Scientist: The binder covers a largely helical surface of a DUF1810 domain-containing protein from Weissella, where charged side chains surround aromatic and aliphatic ones.

The target is MDEALANDIKRFILAQDEANSFQTAVDELTAGKKDSHWMWWVFPQLRALGTSERAVYYGLADVDEARAYLANDTLQERLLKVTNIVLGLTTTDIEAVFGDVDARKLQAAWTLFEAVATDKTPFATGLDRYFDGERHSATLAEI

The starting minibinder is QRKMTAKEREAFRKRRYIFMEFMQNVPKAAAKDDDEAYDKAWEEFLASKSPEELDELYAKAAALYEKQEKKVDKKQKKNKKKKQ

Here is the predicted structure of the unmutated complex.
Amino acid sequence: MDEALANDIKRFILAQDEANSFQTAVDELTAGKKDSHWMWWVFPQLRALGTSERAVYYGLADVDEARAYLANDTLQERLLKVTNIVLGLTTTDIEAVFGDVDARKLQAAWTLFEAVATDKTPFATGLDRYFDGERHSATLAEI
Amino acid sequence: QRKMTAKEREAFRKRRYIFMEFMQNVPKAAAKDDDEAYDKAWEEFLASKSPEELDELYAKAAALYEKQEKKVDKKQKKNKKKKQ
């Protein structure tokens, strides 16, 4: 793996650790409602999809950086943790949990990580459960 | 698969480092869910800096980022030790 890519993805750990942001995401998703601003560094999407500077900053540059994200043990563990929390919710109305905009970011993130992960199952299950199996078309167009 | 060139990655890395410094100066109200206000503050921050100041910010941010990466590396090594 590229040493620079392995270092670049650490910005996500820094964002997640700041002000207990990752635990906030865990708590809110467990309660079934996203209330705080953590989407960009908990469920990242490709940089090409970003329309704001924060979306670009926390955007994954390409599939190689997405692979580097999953190769980091902490980021992989955290992504799987929050994905499994969402999969355990009783509702299937994902827009009620995330809001419309962030639900699309979730779809984009799961599409990207399904494409690059060795074990695709949690991401595919989420896409099937909450998006009728539909992958995020803009993400597919960029990979 | 689509990949960034080395030149593109370096330009992206420089932009990220300067943006990291900007985030230390952003008011909390602008950091909320108002992307338009946040992006306006970013544009104003950039416009307030000369090219030389941007280079200095990049160098300072790179040094800080390296220090923060060492903290992350230490935490990850501790976590791997726990899982063994």

Colleague: All structures and outcomes here are computed, and none has been tested experimentally.

Scientist: Binder R13 forms a salt bridge with target D8, and Q68 rests on target L14. What do R13F and Q68R do?

Colleague: Predicted binding is much weaker, with no reliable placement of the binder. Phenylalanine may suit an acidic neighbour poorly, but either change could be responsible.

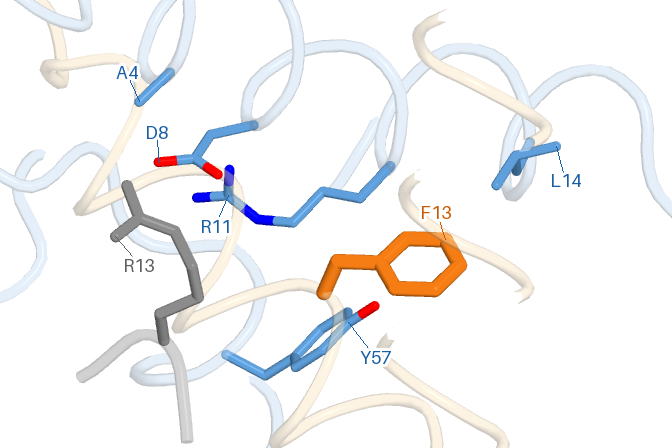
R13F overlaid on the parent pose near target D8 and R11, with the old side chain gray, the new orange and target residues blue. These views use one predicted model apiece and draw its polar contacts as dashes; the discussion ignores those that don't recur across predictions.

Scientist: And F19M with V72Y? F19 lies against target E53, R54 and Y57, and V72 against K10, I13 and L14.

Colleague: This variant comes out behind in the prediction, its pose uncertain. Losing one ring or crowding in another could spoil the fit.

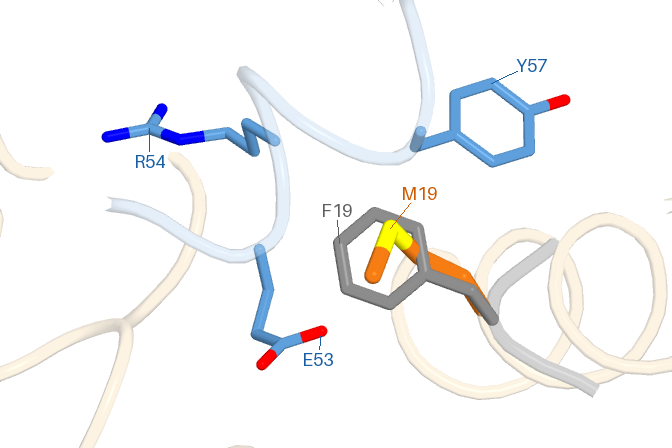
F19M overlaid on the parent pose, with target E53, R54 and Y57.

Scientist: Next are W42N and Y65K. W42 hydrogen-bonds to target E53, while Y65 bonds to the backbone of N7 and D8 and covers R11 and L14.

Colleague: The prediction is about level, so the parent sequence stays. Both replacements merely graze the target, suggesting neither ring is essential in this pose.

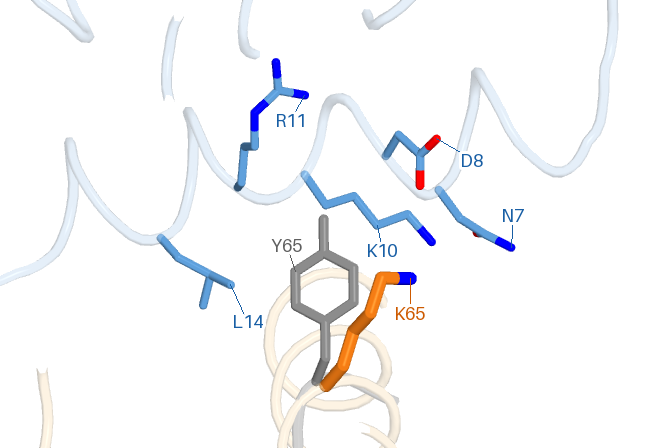
Y65K beside target N7, D8, R11 and L14.

Scientist: What about R16K and D73E? Binder R16 pairs with target D8 and touches R11 and Y57; binder D73 pairs with K10.

Colleague: Predicted binding is weaker. K16 keeps only Y57, and E73 has no lasting partner. Both charges survive but neither salt bridge does, so geometry probably matters.

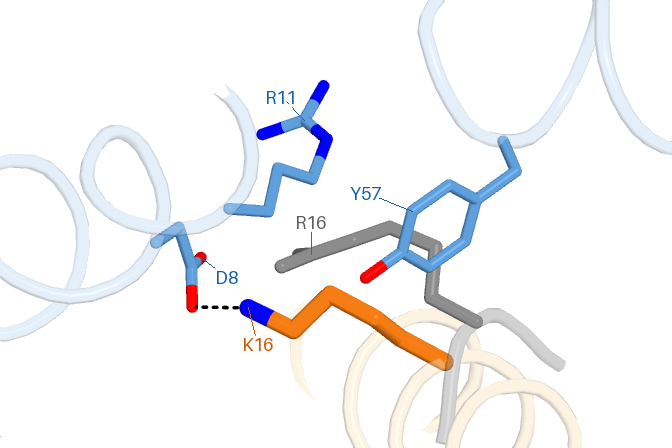
R16K with target D8, R11 and Y57.

Scientist: Suppose R13L replaces the partner of target D8, and M23H alters a residue resting on target Y57?

Colleague: That falls far behind in the prediction. No dependable pose emerges, so contacts cannot explain why.

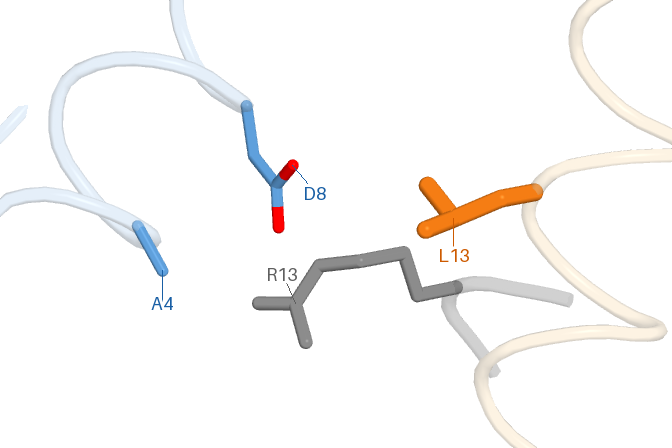
R13L near target A4 and D8.

Scientist: Take M4Q and D39F. M4 meets target A61 and D62; D39 touches S52 and hydrogen-bonds to the backbone of E53.

Colleague: Modelled binding weakens sharply, and the placement is unresolved. A phenyl ring cannot make aspartate's hydrogen bond, which may contribute.

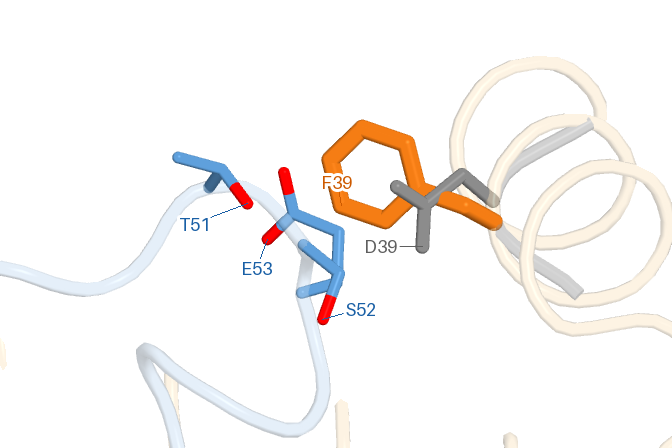
D39F overlaid on the parent pose, beside target T51, S52 and E53.

Scientist: How about K3R and R16G? K3 pairs with target D64, and R16 pairs with D8 while sitting near the positive R11.

Colleague: Predicted binding is much stronger, and this becomes the parent sequence. The pose shifts: R3 bridges both D62 and D64, G16 grazes Y57, and binder R9 takes over D8 from R13. Arginine's broad charged tip and relief of repulsion at position 16 may both help.

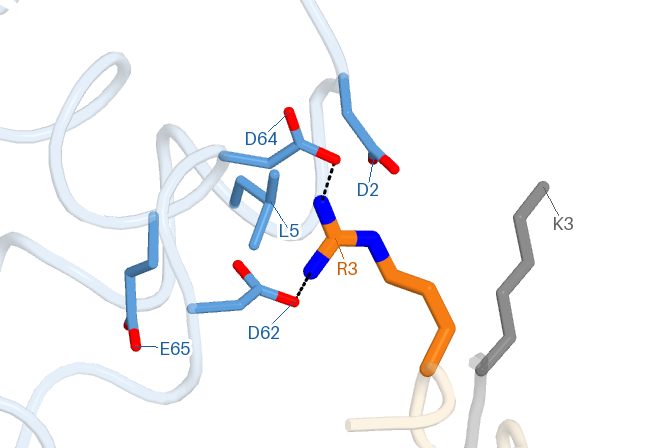
K3R near target D62 and D64, with the old binder overlaid on the new pose.

Scientist: Then R3Y and Y38Q? R3 holds those two aspartates, and Y38 leans on target R54.

Colleague: The variant comes out far behind in the prediction. The binder moves, and although Q38 hydrogen-bonds to R54, Y3 only brushes target D2. Losing both salt bridges is a plausible cause.

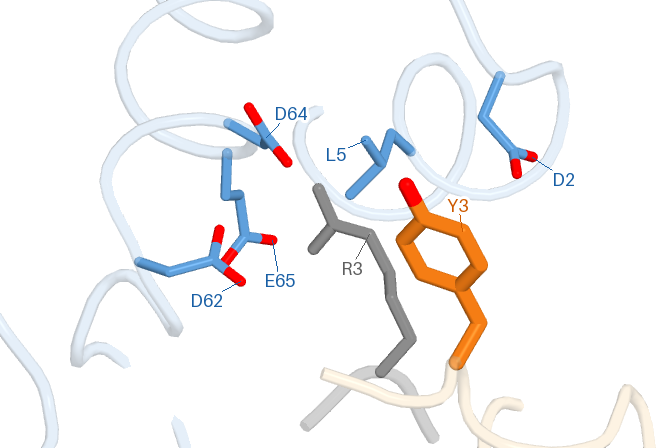
R3Y with target D2, D62 and D64.

Scientist: Consider Y17E and D35E. Y17 has no consistent contact, while binder D35 touches target S52 and pairs with R54.

Colleague: Predicted binding drops steeply, leaving no trustworthy pose. Added negative charge or the longer acid might interfere, but the cause is unclear.

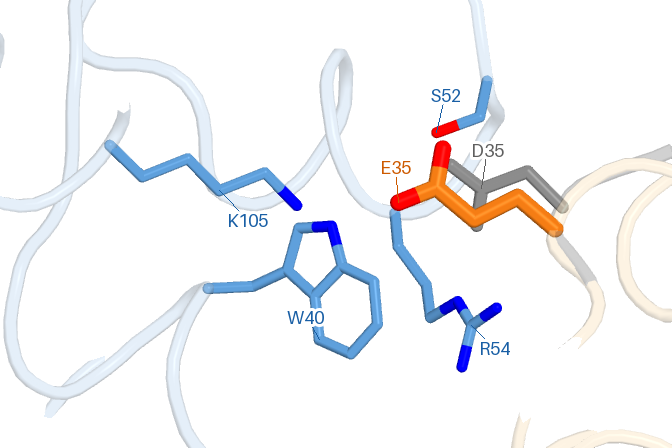
D35E overlaid on the parent pose, with target W40, S52, R54 and K105.

Scientist: What happens with R3V and F12M? R3 pairs with target D62 and D64, and F12 sits against R47 and Y57.

Colleague: Again the prediction is much weaker. In a shifted pose M12 keeps both neighbours, but V3 hardly reaches D62. Like tyrosine, valine lacks the charge this acidic patch seems to favor.

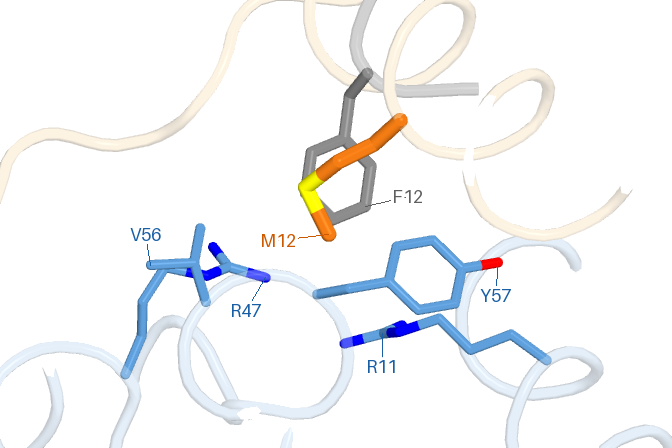
F12M among target R11, R47, V56 and Y57.

Scientist: Now R15D and M23R. R15 forms a salt bridge with target E53, and M23 currently touches target Y58.

Colleague: This comes out far ahead in the prediction and becomes the parent sequence. The binder resettles, with D15 pairing with R54 and touching Y57, despite nearby E53. R23 lies against A15, E18 and W41, hydrogen-bonding to the backbone of the first two. Aspartate complements R54, and arginine can both pack and donate hydrogen bonds, so either could drive the gain.

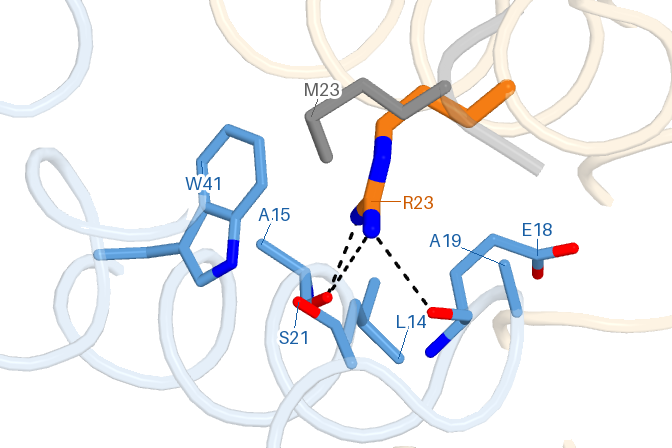
M23R near target A15, E18 and W41, with the old binder overlaid on the new pose.

Scientist: And F12W with F19Y? F12 now contacts target R11 and Y57, including a backbone hydrogen bond to Y57. F19 contacts W41, R54 and Y58.

Colleague: Predicted binding is far weaker. Y19 keeps its neighbours and W12 also reaches D8 and V56, but binder D15 loses R54 and Y57. The bigger ring may displace that part of the helix.

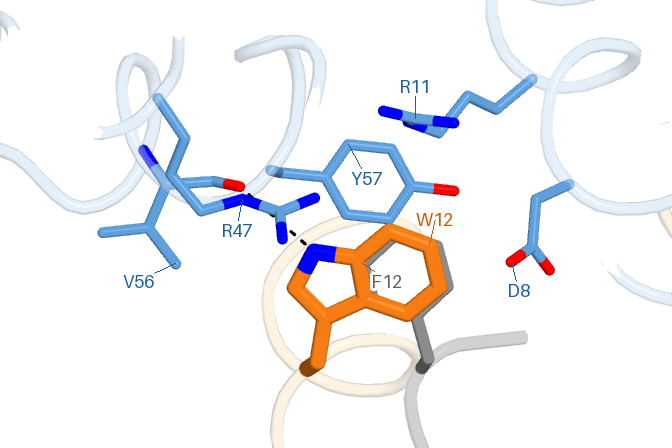
F12W with target D8, R11, V56 and Y57.

Scientist: What of R2K and W42F? R2 has no regular partner, and W42 rests on target R54.

Colleague: The pair comes out behind in the prediction. K2 stays free and F42 still meets R54, yet binder F12 loses its hydrogen bond and D15 its contact with Y57. Nothing local explains this.

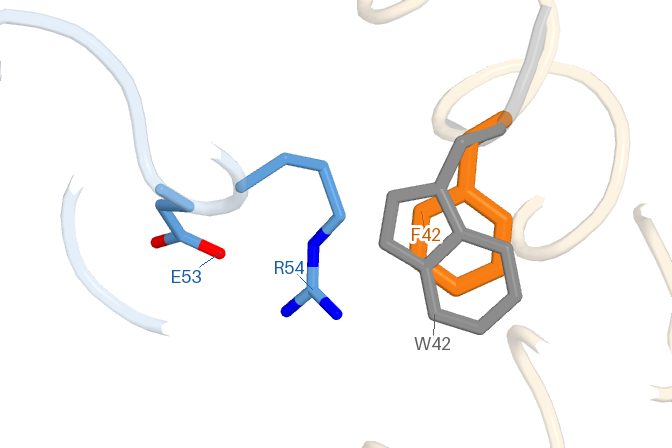
W42F beside target E53 and R54.

Scientist: Next, G16A and K32N. G16 skims target Y57, and K32 makes no lasting contact.

Colleague: Computed binding is much weaker. N32 gains hydrogen bonds to target K34, but the pose moves and binder D15 leaves R54 and Y57. Perhaps even a methyl group at position 16 obstructs close approach.

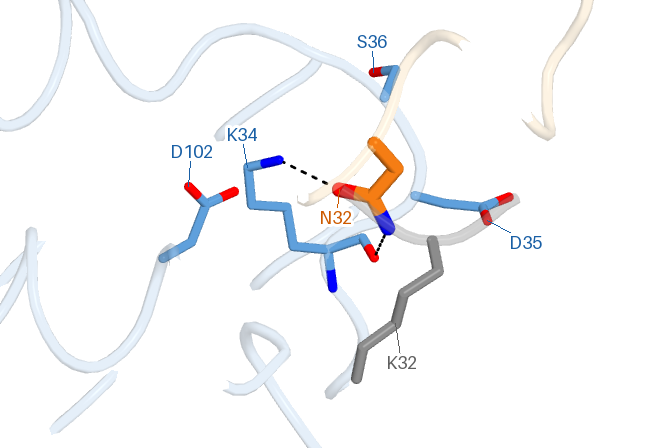
K32N near target K34, D35 and S36, with the old binder overlaid on the new pose.

Scientist: How do F12L and N79D fare? F12 engages target R11 and Y57, and N79 hydrogen-bonds to target D73.

Colleague: They trail by a wide margin in the prediction. L12 retains only Y57, and D79 loses its partner. Leucine probably covers less surface, and the two aspartates may repel.

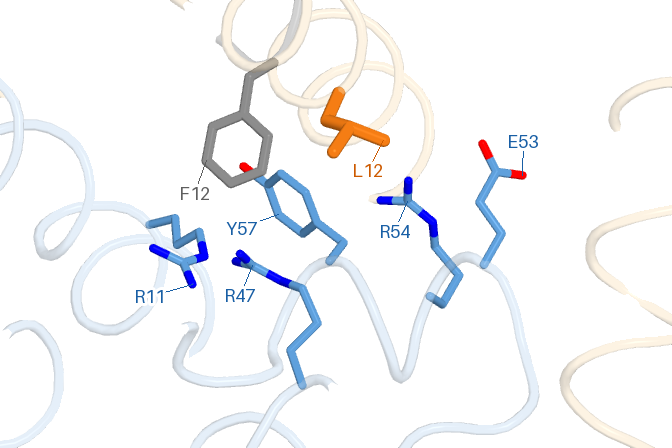
F12L with target R11, R54 and Y57.

Scientist: And Y38M with V72L? Y38 lies on target H37 and W40, and V72 on K10 and I13.

Colleague: Predicted binding is essentially unchanged, and the parent sequence stays. Both replacements keep those neighbours, so comparable hydrophobic packing appears sufficient.

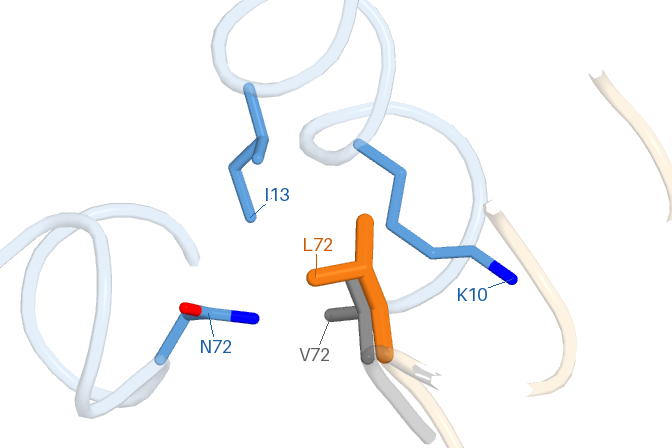
V72L beside target K10, I13 and N72.

Scientist: Take A31I and D35S. A31 grazes target D35, while the binder's own D35 hydrogen-bonds to H37, touches W40 and pairs with K105, close to D102.

Colleague: The prediction is much weaker. I31 finds no stable contact, and S35 barely reaches H37, W40 or K105. Short, neutral serine probably cannot sustain that network.

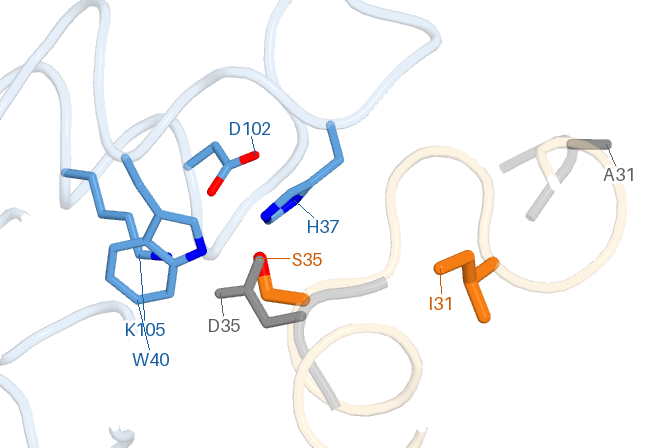
D35S and A31I, with target H37, W40, D102 and K105.

Scientist: What about F12W with Q24E? F12 sits on target R11 and Y57, and Q24 just brushes E18.

Colleague: This lands far behind in the prediction. W12 adds D8 but loses the backbone bond to Y57, and E24 presses against the like-charged E18. Both tryptophan variants cost binder D15 its Y57 contact, hinting at a size limit.

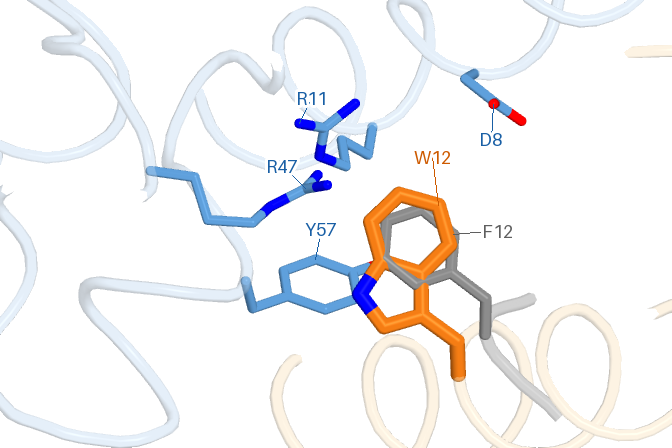
F12W with target D8, R11, R47 and Y57.

Scientist: Which design is best overall?

Colleague: The one carrying K3R, R16G, R15D and M23R, whose predicted binding is much stronger than the start's, with a confidently modelled interface.

Its sequence is QRRMTAKEREAFRKDGYIFMEFRQNVPKAAAKDDDEAYDKAWEEFLASKSPEELDELYAKAAALYEKQEKKVDKKQKKNKKKKQ

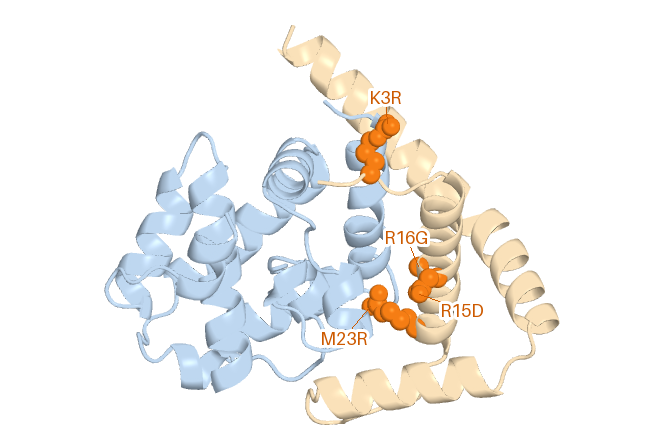
The final complex, with the target pale blue, the binder pale orange and changed side chains as orange spheres.

Scientist: So what does this target want from a binder?

Colleague: Changes came in pairs, so individual credit remains uncertain. On the first helix, the predictions favor phenylalanine at 12 against target R11 and Y57, and at 19 against W41, R54 and Y58. They also favor aspartate at 15 for R54, glycine at 16, and arginine at 23 for the backbone of A15 and E18. Arginine at 3 suited target D62 and D64 in an earlier pose, though it has no steady contact in the final one.

On the later helices, they favor aspartate at 35 for target H37 and K105, and a hydrogen-bonding partner for target D73 at 79. Positions 38 and 72 tolerate methionine and leucine. The predictions argue against replacing F12, enlarging G16, or putting acids beside target E18 and D73.